Engineer: The target is the head-tail connector protein from Eubacteriales.

Target sequence: MNISLDAVKSYCRIDGEEEDALLLSLVDAAKDYLEGAGVMEPEAEEPLYLLAVKALVLHYYDHRGLTESGAPGEIPGIRNAIVQLKLRATAARALEGLSWPTG

Starting binder sequence: SFSEALEKLIEKIEEAKKKGDKEREKYREKAMAILFEIVDPYDREEMRKIIDELFEASPEGKAKTLEKIFELLGLNDEKDRELLLIVLAQ

Analyst: Every structure and binding outcome here is computed, and none is measured.

Engineer: Round one is Ile38Gln/Asp40Ala/Leu84His. The binder's Ile38, in helix 2, rests against target Val83, Lys86 and Leu87. Its loop residue Asp40 pairs with target Arg79, and Leu84, in helix 5, touches target Leu87. What happens?

Analyst: Predicted binding is sharply reduced, and no reliable complex emerges. Making hydrophobic contacts polar and removing a salt bridge could each hurt, but their effects can't be separated. The starting design stays.

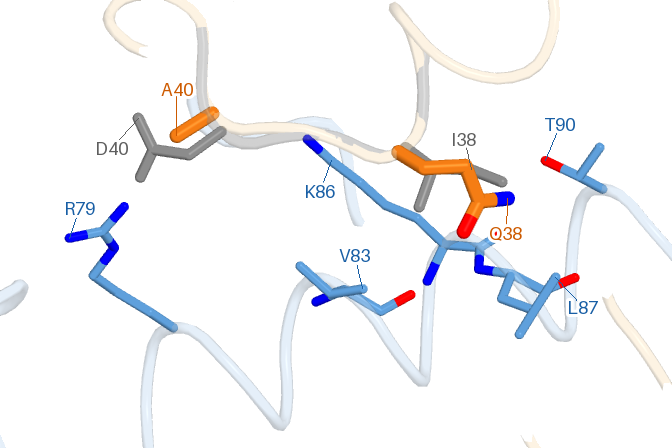
Ile38Gln/Asp40Ala overlaid on the earlier pose near target Arg79, Val83, Lys86, Leu87 and Thr90, with old side chains gray, new ones orange and target residues blue. These views use one predicted model apiece and draw its polar contacts as dashes; the description keeps to bonds found in a majority of the models.

Engineer: What about Leu73Trp? The binder's Leu73, in helix 4, lies against target Val83.

Analyst: Predicted binding is improved, making this the current lead. Trp73 keeps Val83, reaches target Leu87 and forms a backbone hydrogen bond with target Gln84. Binder Gly74 and Leu75 also engage Gln84, and Ile38 gains target Thr90. The broad ring probably covers more of this hydrophobic patch and helps seat its neighbors.

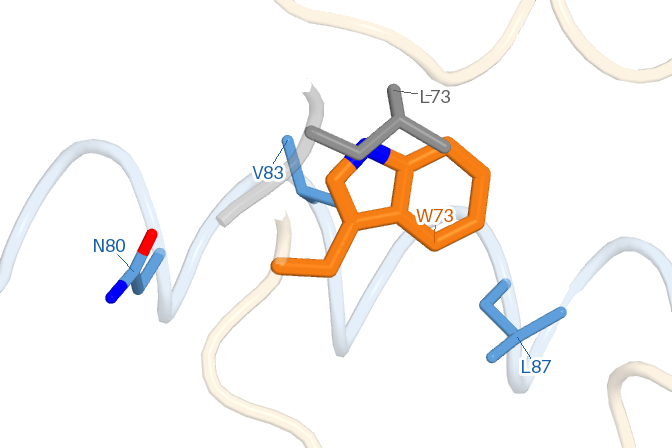
Leu73Trp with target Asn80, Val83 and Leu87.

Engineer: Next is Lys30Arg, in the binder's helix 2. Lys30 has no lasting contact with the target.

Analyst: This change is predicted to diminish binding greatly, so it is dropped. Arg30 makes no lasting contact either, while binder Trp73 loses target Leu87. The contacts don't explain why so conservative a swap has that effect.

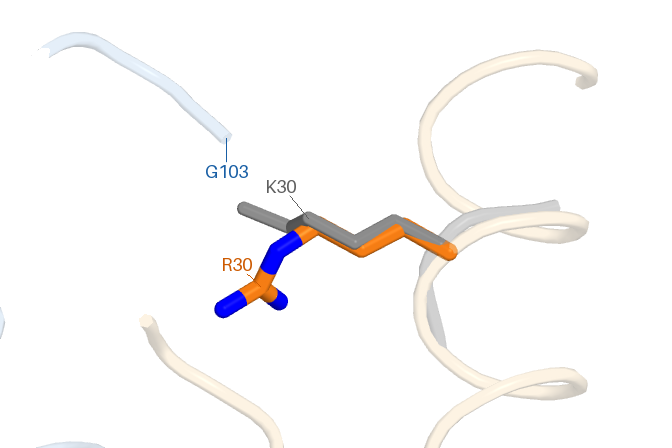
Lys30Arg with target Gly103.

Engineer: And Glu37Lys/Leu75Asp/Leu84Gly? Binder Glu37, in helix 2, has a backbone hydrogen bond with target Lys86. The loop residue Leu75 touches target Gln84 and Leu87, and binder Leu84 also meets Leu87.

Analyst: Predicted binding is greatly reduced, with no dependable pose, and the current lead stands. Both leucines are stripped from beside target Leu87, and a positive charge lands near target Lys86. Any of these could be responsible.

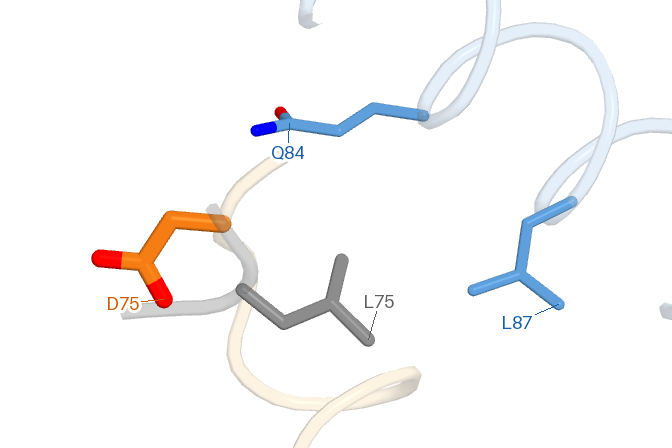
Leu75Asp with target Gln84 and Leu87.

Engineer: What does Glu37Met do alone? Again, the binder's glutamate has that backbone bond with target Lys86.

Analyst: It is predicted to diminish binding markedly, so Glu37 stays. Met37 keeps the bond and adds contact with target Thr90, but binder Trp73 loses target Gln84 and Leu87. The acid may suit the nearby target Lys86 and Arg93, having paired with Arg93 in the starting design.

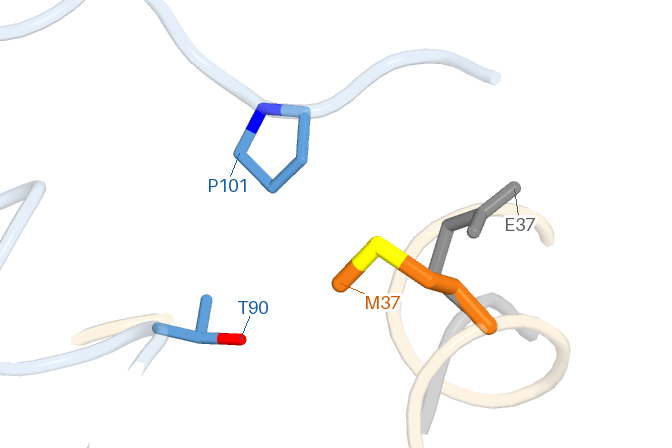
Glu37Met with target Thr90 and Pro101.

Engineer: How does Glu7Ala fare? Glu7 sits in the binder's helix 1 without a regular target partner.

Analyst: Predicted binding is essentially unchanged, and the change isn't kept. Ala7 has no partner either, so this position probably matters little to the interface.

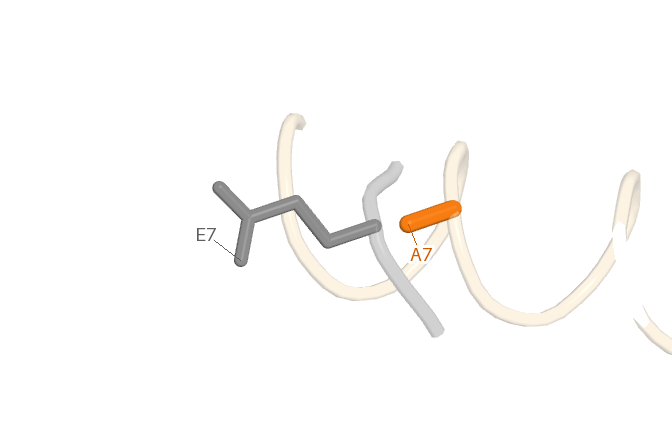
Glu7Ala, with no target residue close enough to draw.

Engineer: Now Leu75Arg, at the binder loop position that nestles against target Gln84 and Leu87?

Analyst: Predicted binding is severely reduced, and the binder finds no convincing placement. Leu75 stays. Its compact hydrophobic side chain probably fits against target Leu87 in a way that a long, charged one cannot.

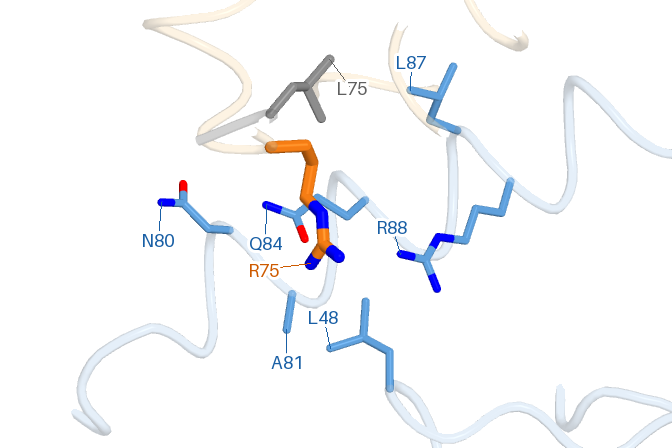
Leu75Arg overlaid on the earlier pose, with target Leu48, Asn80, Ala81, Gln84, Leu87 and Arg88.

Engineer: The next round is Ile38Gln/Asp40Trp/Trp73Val. Binder Ile38 touches target Val83, Lys86, Leu87 and Thr90, while Asp40 pairs with target Arg79. Trp73 covers target Val83 and Leu87 and bonds to Gln84.

Analyst: Together they are predicted to diminish binding greatly, and none is kept. The binder shifts: Gln38 hydrogen-bonds to target Thr90, Trp40 meets target Ala37, and Val73 only grazes target Val83. Binder Glu37 gains target Thr90 and Arg93, but the links from binder Gly74 and Leu75 to target Gln84 disappear, as does binder Asp43's salt bridge to Arg79. The new polar contacts apparently can't make up for these losses.

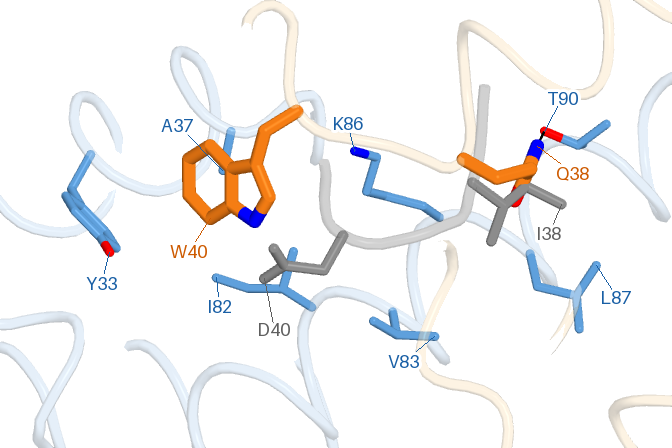
Ile38Gln/Asp40Trp with target Tyr33, Ala37, Ile82, Val83, Lys86, Leu87 and Thr90.

Engineer: What of Asp40Met/Asp80Glu/Gln90Asn? Binder Asp40 pairs with target Arg79, Asp80 in helix 5 pairs with target Arg88, and the terminal Gln90 touches target Ala94.

Analyst: Predicted binding is much reduced, leaving no trustworthy pose, so the current lead holds. Methionine cannot form the Arg79 salt bridge, which is a plausible cause, though the subtler changes in side-chain length may also matter.

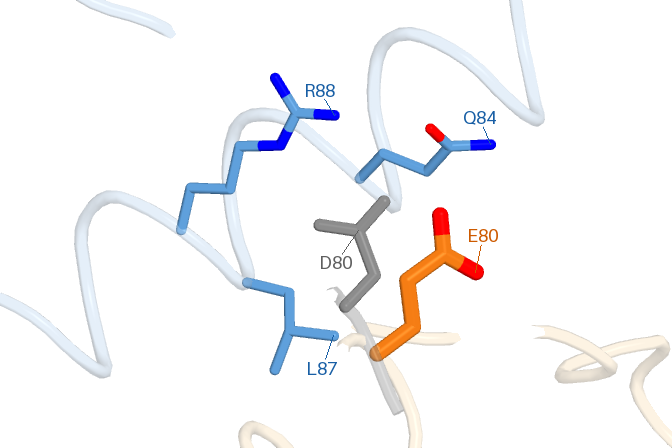
Asp80Glu with target Gln84, Leu87 and Arg88.

Engineer: Take Glu37Gln/Ile38Ala/Asp80His. Binder Glu37 bonds to target Lys86, Ile38 spans the target patch from Val83 to Thr90, and Asp80 pairs with target Arg88.

Analyst: The set is predicted to diminish binding steeply and is discarded. No reliable arrangement appears. Acids vanish beside a positively charged target helix, and alanine offers far less surface than isoleucine, so several causes are possible.

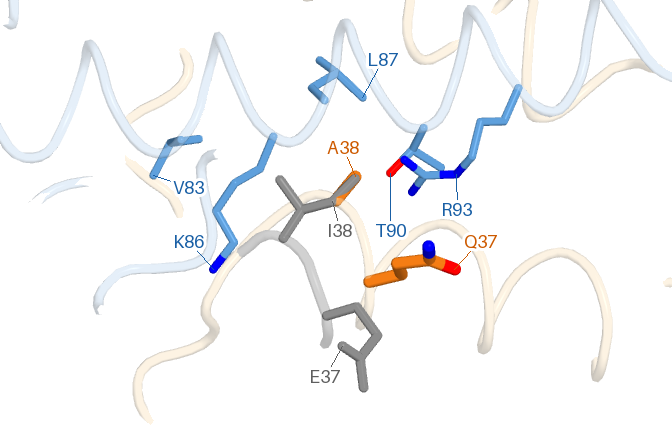
Glu37Gln/Ile38Ala with target Val83, Lys86, Leu87, Thr90 and Arg93.

Engineer: And Asp43Phe? This binder loop aspartate forms a salt bridge with target Arg79.

Analyst: Predicted binding is heavily reduced, without a credible complex, and Asp43 stays. As the only change, it suggests that this loop needs the negative charge near Arg79, or cannot accommodate a bulky hydrophobic ring.

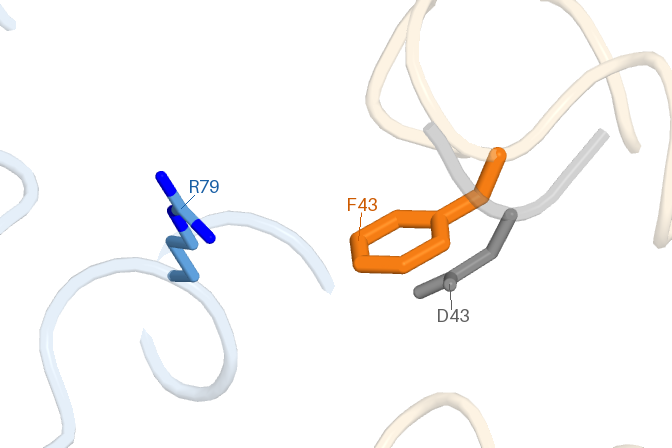
Asp43Phe with target Arg79.

Engineer: Next comes Gly74Leu/Leu83Met/Val87Ile. Binder Gly74, in a loop, has a backbone bond with target Gln84. In helix 5, Leu83 touches target Arg88 and Ala91, and Val87 touches target Thr90 and Ala91.

Analyst: Predicted binding is reduced, though less drastically, and the current lead remains. Leu74 keeps its bond and adds target Asn80, Met83 holds only Ala91, and Ile87 keeps the same partners. Binder Trp73 gains a backbone bond with Asn80 but loses target Leu87. The extra bulk may nudge the binder off its best fit.

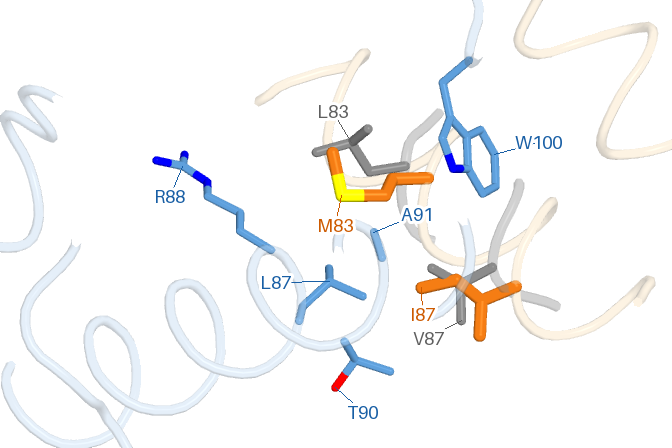
Leu83Met/Val87Ile with target Leu87, Arg88, Thr90, Ala91 and Trp100.

Engineer: What about Lys30Arg/Tyr42Trp/Leu83Ala? Binder Lys30 has no stable target contact, the loop residue Tyr42 just brushes target Arg79, and Leu83 meets target Arg88 and Ala91.

Analyst: This combination is predicted to boost binding and becomes the current lead. Arg30 still has no partner, and Trp42 only skims Arg79. Ala83 now lies against target Leu87, which binder Val87 also reaches. A smaller residue may let helix 5 settle closer, but no single change can take the credit. Lys30Arg alone reduced predicted binding, so context evidently matters.

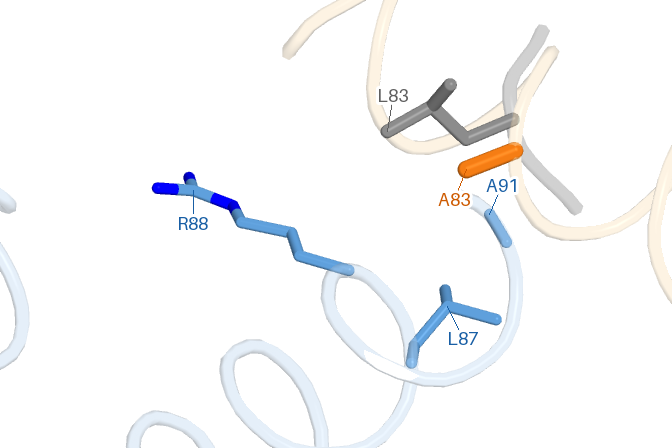
Leu83Ala with target Leu87, Arg88 and Ala91.

Engineer: How about Lys26Glu, in the binder's helix 2? Lys26 makes no persistent target contact.

Analyst: The charge reversal leaves predicted binding about the same and isn't carried forward. Glu26 also stays clear of the target, probably too far away for its charge to count.

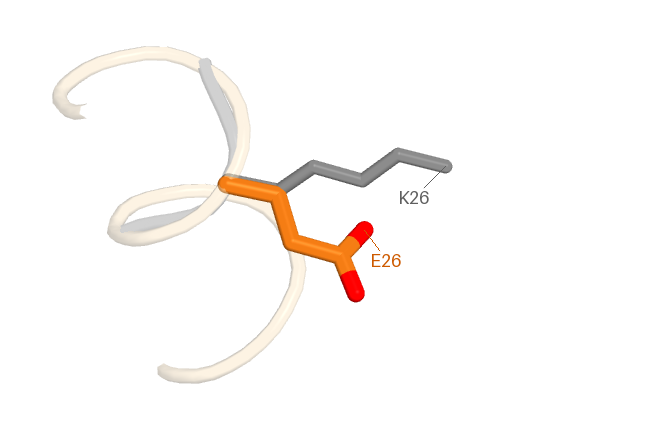
Lys26Glu, with no target residue near enough to show.

Engineer: Then Ile38Ala/Leu75Phe/Ile86Thr? Binder Ile38 covers target Val83, Lys86, Leu87 and Thr90, Leu75 meets target Gln84 and Leu87, and Ile86 in helix 5 touches target Leu95.

Analyst: Predicted binding is drastically reduced, no dependable pose remains, and the changes are dropped. Shrinking one hydrophobic contact, enlarging another and making a third polar could each disturb the fit, so phenylalanine can't be judged separately.

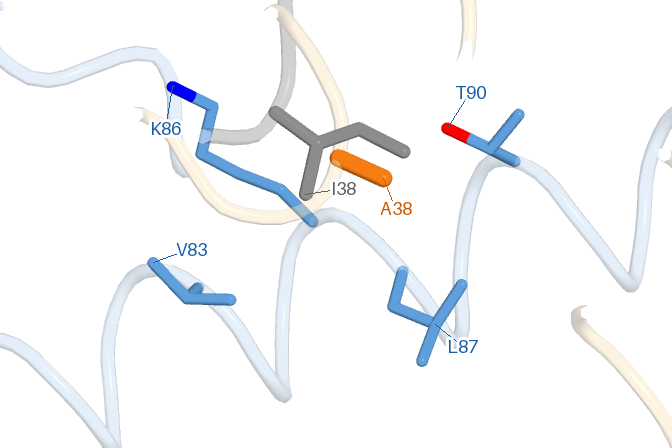
Ile38Ala overlaid on the earlier pose, with target Val83, Lys86, Leu87 and Thr90.

Engineer: What does Leu84Ala do? The binder's Leu84 leans on target Leu87.

Analyst: It is predicted to diminish binding strongly, so Leu84 stays. Ala84 still touches Leu87, and binder Ile86 gains target Ala91, so the contacts alone don't account for it. Leucine probably buries more surface or supports the binder's own fold.

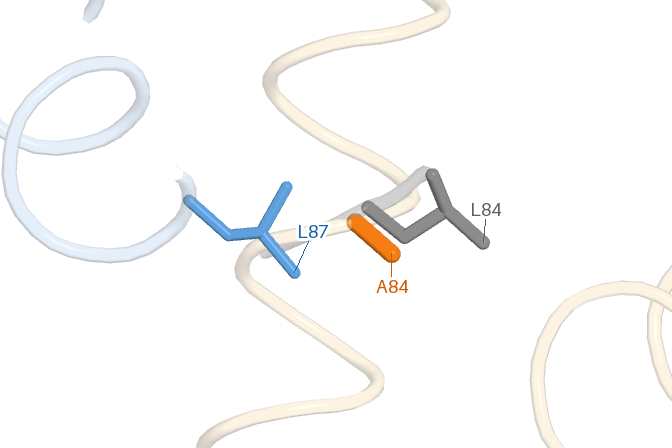
Leu84Ala with target Leu87.

Engineer: Now Lys18Glu/Trp73Met/Asp80Phe. Binder Lys18, in helix 1, has no consistent target partner. Trp73 engages target Val83, Gln84 and Leu87, and Asp80 pairs with target Arg88.

Analyst: Predicted binding is greatly reduced, with no reliable placement, and the current lead is kept. Losing the ring and the salt bridge seems a likelier cause than the change at position 18.

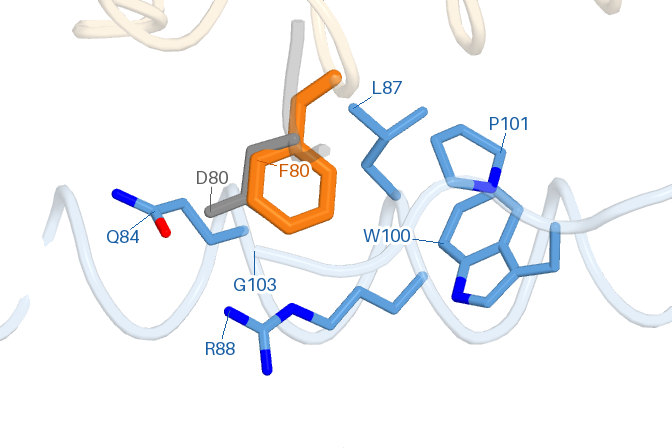
Asp80Phe with target Gln84, Leu87, Arg88, Trp100, Pro101 and Gly103.

Engineer: And Trp73Met/Asp80Phe/Ile86Val? Binder Trp73 and Asp80 start with those same contacts, and Ile86 touches target Leu95.

Analyst: Here too predicted binding is sharply reduced, and nothing is kept. Met73 holds only target Val83. Phe80 lies against target Gln84, Leu87 and Arg88 without the salt bridge, and Val86 retains target Leu95. Binder Gly74 and Leu75 let go of Gln84, with Gly74 bonding to target Asn80 instead, and binder Ala83 trades target Leu87 for Trp100. The changes shared with the previous round are the likely cause, though neither is isolated.

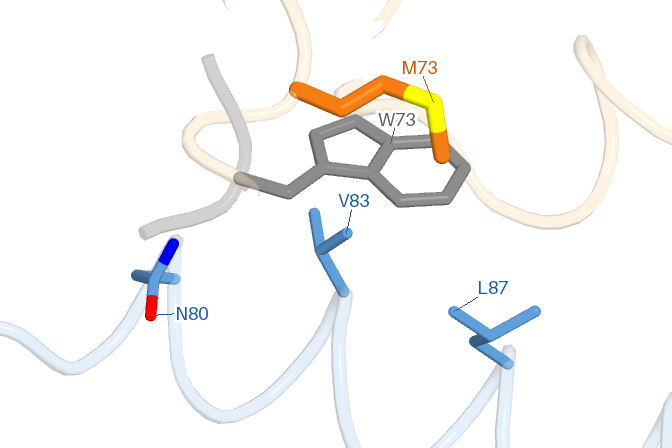
Trp73Met with target Asn80, Val83 and Leu87.

Engineer: Which design is best overall?

Analyst: The one carrying Lys30Arg/Tyr42Trp/Leu73Trp/Leu83Ala. Its predicted binding is greatly improved over the start, and its interface is modelled with confidence.

Final binder sequence: SFSEALEKLIEKIEEAKKKGDKEREKYRERAMAILFEIVDPWDREEMRKIIDELFEASPEGKAKTLEKIFELWGLNDEKDREALLIVLAQ

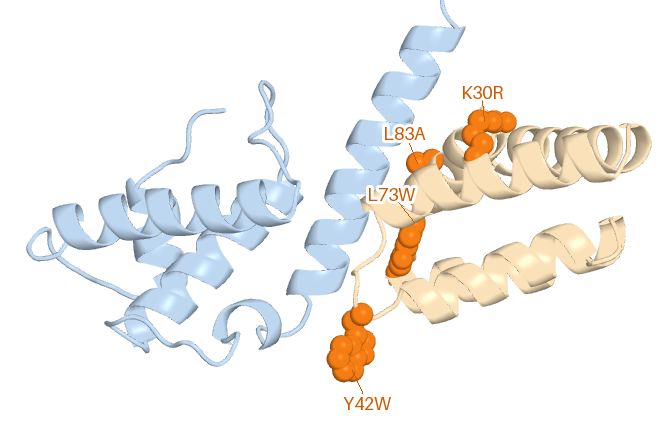
The whole final complex, with the target pale blue, the binder pale orange and side chains that differ from the start as orange spheres.

Engineer: So what does this target want from a binder?

Analyst: The predictions favor close hydrophobic coverage of target Val83 and Leu87, using binder Ile38, Trp73, Leu75 and Leu84. Single changes support tryptophan at 73 and leucine at 75 and 84, while the evidence for Ile38 comes from combinations. Backbone bonds from binder Trp73 and Gly74 hold target Gln84. In helix 5, the small Ala83 fits against target Leu87, though its own contribution is uncertain, and binder Ile86 and Val87 extend the coverage to target Thr90, Ala91 and Leu95.

Around that patch, the predictions favor acids facing the target's positive charges: binder Glu37 near Lys86, Asp40 and Asp43 near Arg79, and Asp80 at Arg88. They argue against replacing those acids with hydrophobic residues, putting a charge at binder position 75, or shrinking Trp73 or Leu84. Changes at binder positions 7 and 26, away from the target, offer no predicted gain.